The target is an RNase A-like domain-containing protein from Streptomyces, possibly a single domain of it: MVPGQRGRPPAEPSRARQPTVRERSAAYTDPETAEWATRQVLAGHEQVIRRWLARTGRGRLAVEAAWPSRDTPVGHVRIAGEARAVRAARVVLRRDSAQPRGFAVHASFPVRL

The starting binder is a 70-residue miniprotein: SLEDFIREMEEDFERSLGPMDPELRRRYREFIRRIYEKTGGDPDRFDDEYNDNFVDFLRRNMPGFEFYEQ

The site spans target strands carrying Ala26, Val92, Ala107 and Phe109, a helix carrying Glu35, and loops rich in arginine. All structures here are computed, and each change in binding reflects a prediction of that variant's interface, not a measurement. Each design mutates the current lead, initially the starting binder, and is compared with it.

Does Phe5→Ile + Arg15→Tyr raise predicted binding? It doesn't; it lowers it sharply. In the lead, binder Phe5 has no lasting target contact, while Arg15 forms a backbone hydrogen bond with target Arg112. The variant cannot be placed reliably on the target, so neither mutation can be singled out.

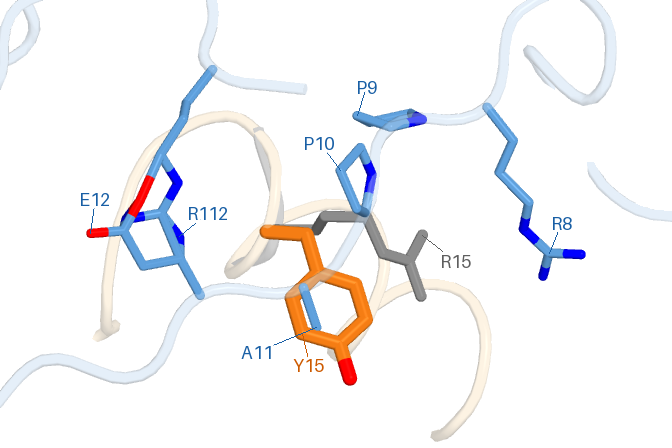
Arg15→Tyr is overlaid on the lead's pose near target Glu12 and Arg112, with the old side chain gray, the new one orange and target residues blue. In every panel, a dashed line is a polar contact in that particular model; the text follows the consensus of the predictions, so the two can differ.

True or false: Asn51→Asp changes predicted binding very little? False; it deteriorates greatly. Binder Asn51, in the third helix, rests against target Arg60 and hydrogen-bonds to its backbone. Aspartate keeps the packing but loses the bond, plausibly because it lacks the amide's hydrogen donor. The binder shifts, and a new salt bridge from its Asp52 to target Arg60 does not compensate.

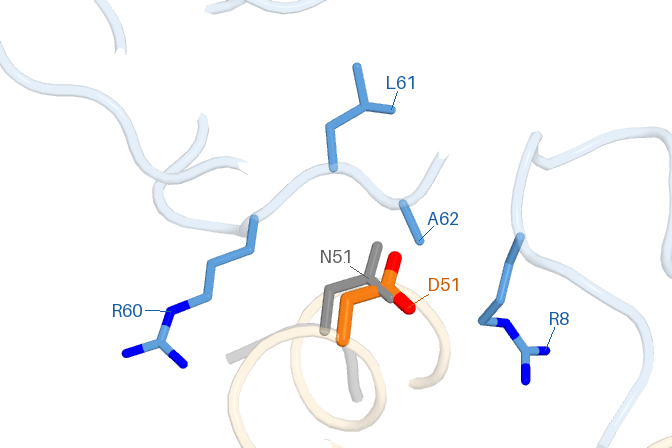
Asn51→Asp is shown with target Arg60, Leu61 and Ala62.

Is Asn51→Ser + Asn61→Tyr likely to strengthen binding? No, it probably weakens it severely. Serine preserves both the hydrogen bond and the packing with target Arg60, and binder position 61 makes no consistent contact before or after. The pose moves, but these contacts do not explain the drop.

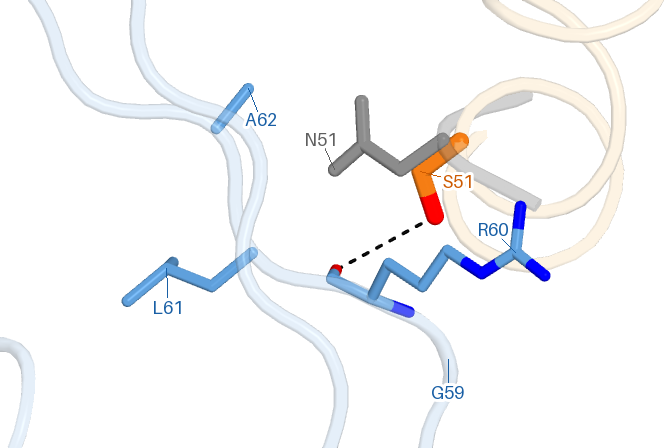
Asn51→Ser is shown with target Gly59, Arg60 and Leu61.

Does Gly64→Tyr raise modelled binding? No, it falls steeply. Gly64, in the binder's tail, pairs backbone to backbone with target Arg24. Tyrosine loses that pairing and leans on target Pro19, while the binder shifts and its Glu14 loses a backbone hydrogen bond to target Arg112. Glycine's small size and flexibility may be what lets the two backbones meet.

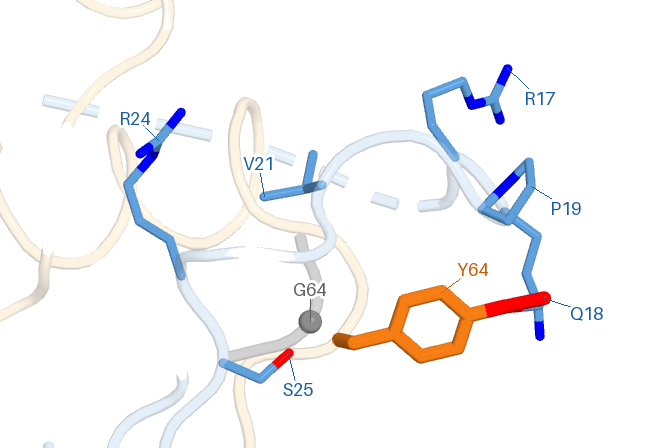
Gly64→Tyr is shown with target Pro19, Arg24 and Ser25.

True or false: Arg59→Glu leaves predicted binding about the same? False; it declines. Binder Arg59, in the third helix, only grazes target His106. Glutamate packs against target Pro13 and forms a salt bridge with target Arg15, and the pose changes. Pairing opposite charges looks attractive, but here it may come at the expense of the original fit.

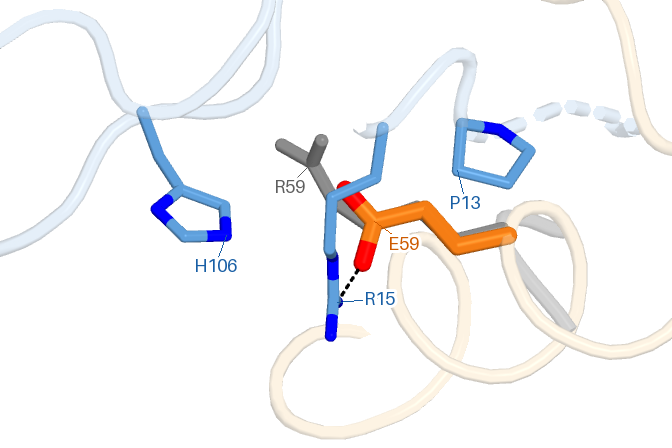
Arg59→Glu is shown with target Pro13, Arg15 and His106.

Is Ser16→Ile likely to strengthen binding? No, a large loss is predicted. Ser16, in the binder's first helix, hydrogen-bonds to target Arg90, touches Val111 and pairs with the backbone of Arg112. Isoleucine keeps the latter two contacts but has no hydroxyl for the first, and the binder moves. A branched side chain may fit poorly here.

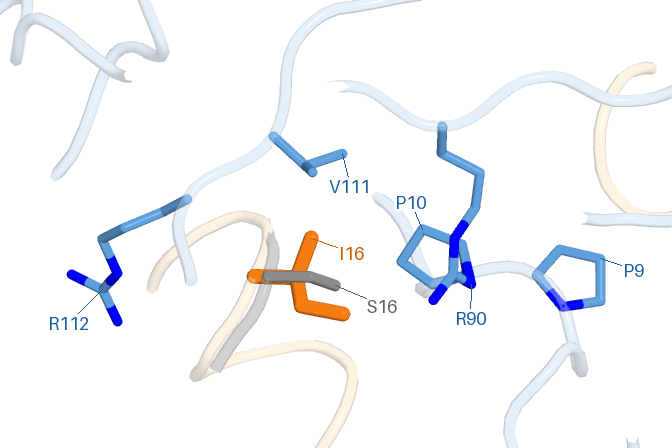
Ser16→Ile is shown with target Arg90, Val111 and Arg112.

Does Asn51→Lys raise predicted binding? It doesn't; binding drops a long way. Like aspartate, lysine still lies against target Arg60 but loses the hydrogen bond to its backbone. Since both charges fare badly, the likelier lesson is that this spot suits asparagine's neutral amide and particular reach.

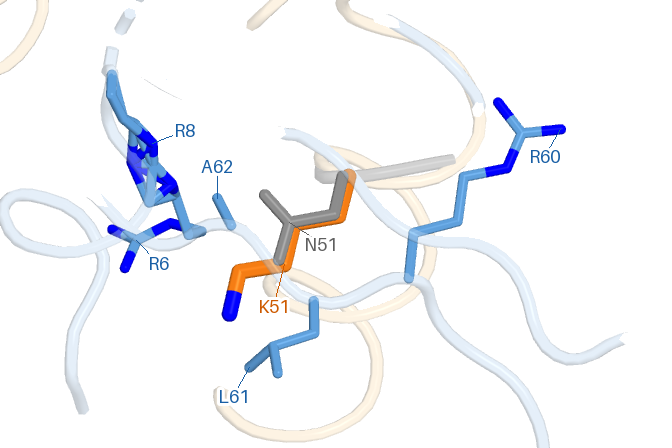
Asn51→Lys is shown with target Arg8, Arg60 and Leu61.

True or false: Asp48→Trp has little effect on computed binding? False; it becomes much weaker. Asp48, in the binder's third helix, sits against target Gly59. Tryptophan instead lies against target Arg55 and Arg58, and the pose shifts. The large ring may be too bulky for a close approach to this loop.

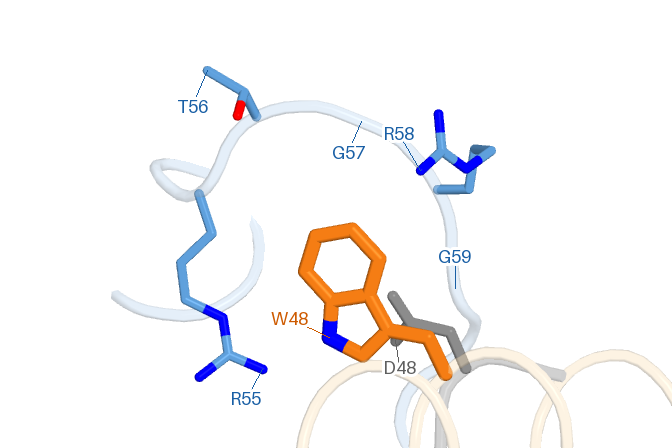
Asp48→Trp is shown with target Arg55, Arg58 and Gly59.

Is Arg15→Gln + Phe65→Leu likely to strengthen binding? No, it is probably neutral, and the lead stays. Glutamine keeps the backbone hydrogen bond to target Arg112, and leucine covers target Ala26 and Phe109 as phenylalanine does, although binder Glu14 loses its bond to Arg112. The aromatic ring at binder position 65 appears dispensable, at least in this pairing.

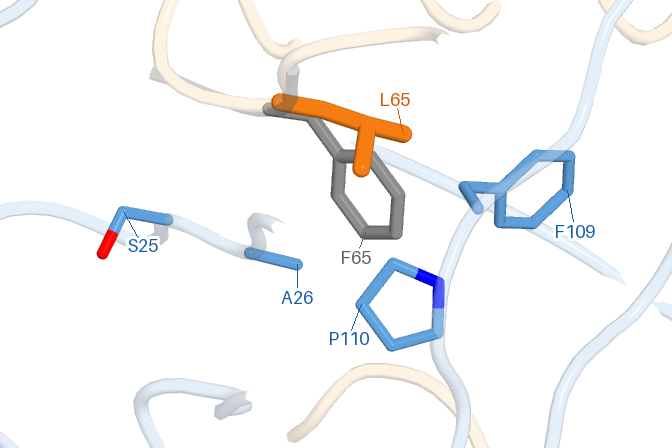
Phe65→Leu is shown with target Ala26 and Phe109.

Does Asp47→Arg raise predicted binding? It does, and this design becomes the current lead. Asp47, in the binder's third helix, has no persistent target contact. Arginine comes close to target Arg55, where like charges would ordinarily repel, so the contacts do not account for the gain.

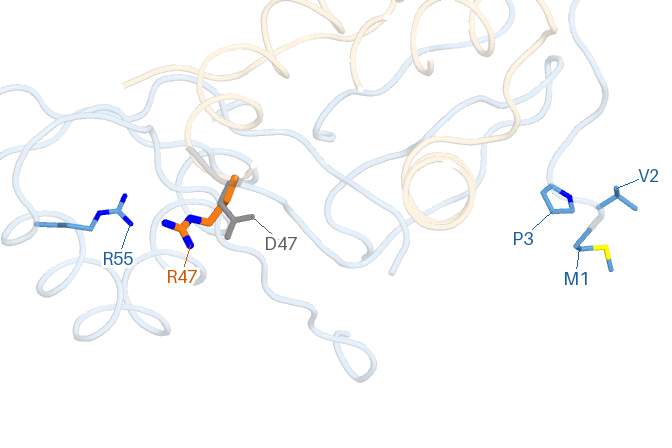
Asp47→Arg is shown with target Val2, Pro3 and Arg55.

True or false: Glu14→Asp + Phe67→Pro hardly alters predicted binding? False; it improves, and both mutations join Arg47 in the current lead. Binder position 14 only brushes target Arg112 either way. In the tail, proline keeps phenylalanine's contact with target Ala107 but gives up Phe109.

Elsewhere, binder Asp12 gains a salt bridge to target Arg90, Gly18 a backbone hydrogen bond to target Arg24, and Met62 packing on target Ala26. Binder Asp52 loses touch with target Gly59, and Phe65 with target Ser25 and Ala26. Proline may steady the tail, but neither mutation is tested alone.

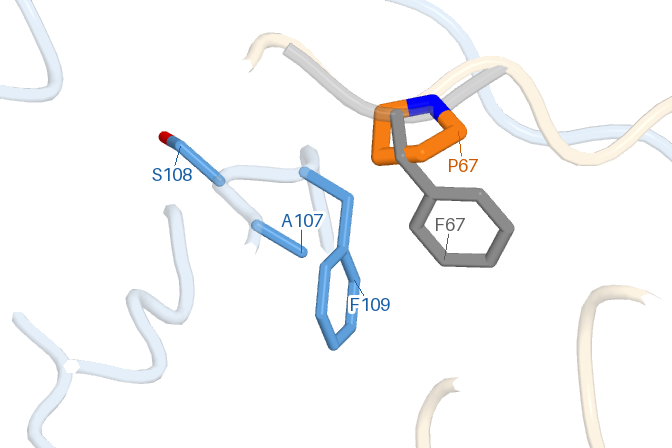
Phe67→Pro is shown with target Ala107, Ser108 and Phe109.

Is Phe13→Asp likely to strengthen binding? No, it probably weakens it greatly. Phe13, in the binder's first helix, has only a glancing contact with target Arg24. Aspartate forms a salt bridge with target Arg90, but binder Asp12 loses its own, and Met62 leaves target Ala26. The bridge merely changes hands, and removing the ring may loosen the binder's core.

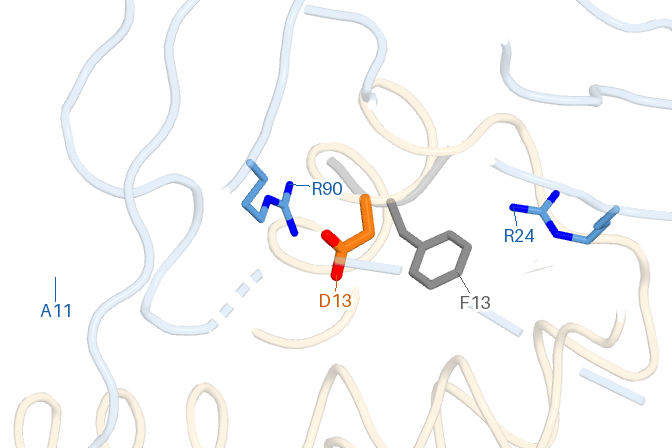
Phe13→Asp is shown with target Arg24 and Arg90.

Does Leu17→Gln + Asp48→Ile raise modelled binding? It doesn't; it lowers it drastically. In the lead, binder Leu17 makes a backbone hydrogen bond with target Arg24, and Asp48 rests on target Gly59. No dependable pose emerges for the variant, leaving its contacts unknown and either mutation possibly responsible.

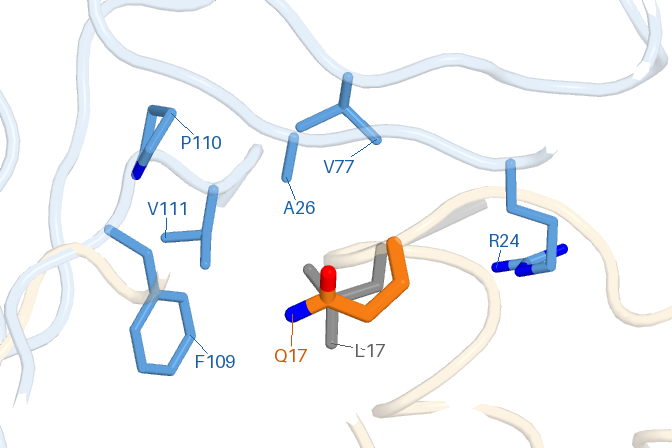
Leu17→Gln is overlaid on the lead's pose near target Arg24, Phe109 and Val111.

True or false: Asp48→Tyr makes little difference to predicted binding? False; it worsens. Tyrosine keeps the contact with target Gly59 and adds packing and a hydrogen bond with target Arg55. As with tryptophan, new contacts bring no benefit, suggesting that a small, acidic residue better suits this arginine-rich loop.

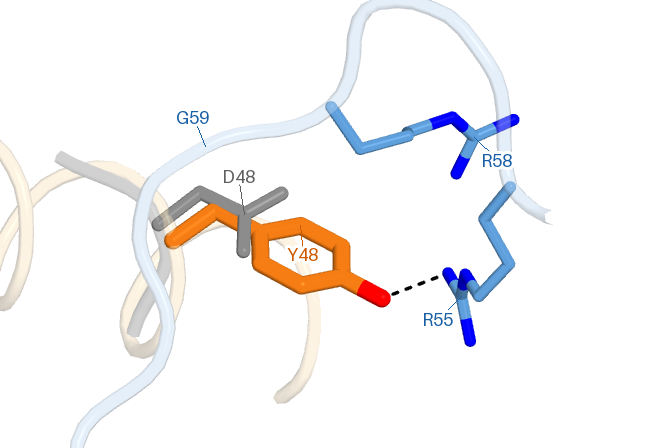
Asp48→Tyr is shown with target Arg55, Arg58 and Gly59.

Is Ser16→Thr + Gln70→Arg likely to strengthen binding? No, it probably weakens it. Threonine retains the backbone pairing with target Arg112 but loses the packing on Val111. At the binder's tip, Gln70 hydrogen-bonds to target Arg101 and both touches Val105 and pairs with its backbone; arginine trades all this for a salt bridge to target Glu35. Either loss could matter.

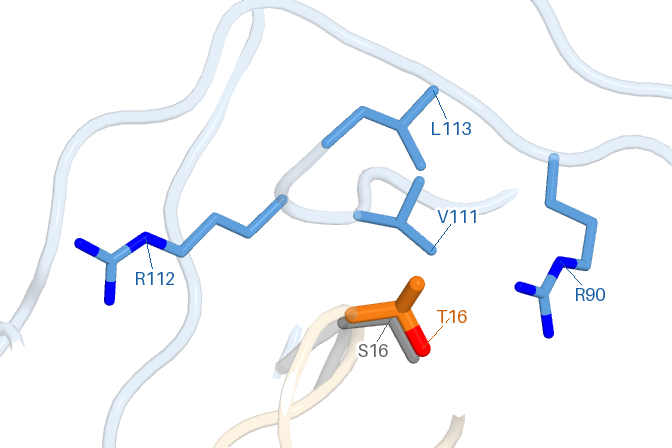
Ser16→Thr is shown with target Arg90, Val111 and Arg112.

Does Met62→Ser + Tyr68→Asn raise predicted binding? No, it plunges. In the lead, binder Met62 covers target Arg24, Ser25 and Ala26. Binder Tyr68 packs against target Tyr28, Ala34, Glu35 and Ser108, hydrogen-bonding to Glu35 and the Ser108 backbone. The variant has no trustworthy pose. Shrinking both side chains plausibly removes the tail's anchors, though their shares cannot be separated.

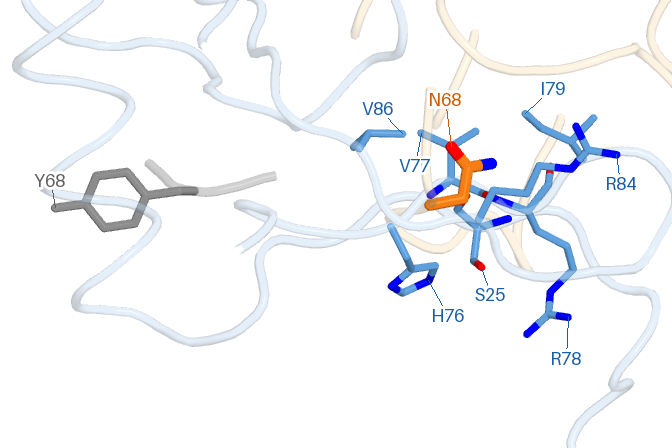
Tyr68→Asn is overlaid on the lead's pose, with target Ser25, Val77 and Ile79 drawn.

The best design overall carries Glu14→Asp + Asp47→Arg + Phe67→Pro and is predicted to bind far better than the start, with a confidently modelled interface: SLEDFIREMEEDFDRSLGPMDPELRRRYREFIRRIYEKTGGDPDRFRDEYNDNFVDFLRRNMPGFEPYEQ

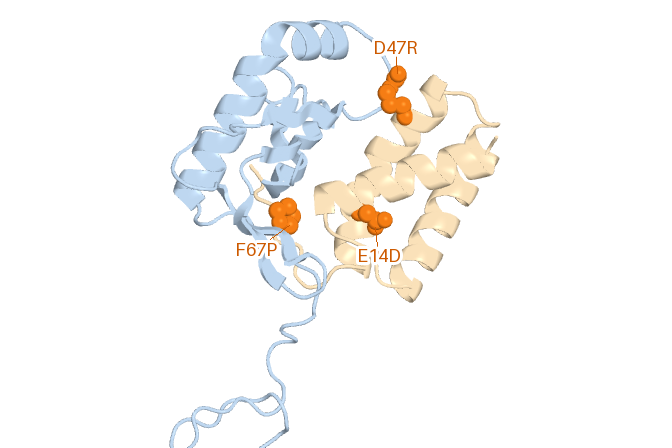
The final complex shows the target in pale blue, the binder in pale orange and the changed side chains as orange spheres.

What does this target want from a binder? The predictions favor a tail that pairs with the target's backbone through binder positions 64, 66, 68 and 70. They support glycine at 64, phenylalanine or leucine at 65, and keeping Met62, Tyr68 and Gln70, though those three are changed only in pairs. Pro67 is favored together with Asp14.

In the binder's third helix, the predictions favor Asn51's neutral amide against the target's Arg60 backbone, a small Asp48 and, for unclear reasons, Arg47. Binder Val55 and Leu58 supply hydrophobic contact with the target's strands but are untested. In the first helix, the preference is for hydrophobic Phe13 and small Ser16, with Asp12 pairing with target Arg90.

The predictions argue against bulky rings at binder positions 48 and 64, charge at 51, branching at 16, and acidic replacements at 13 or 59, even when these create salt bridges.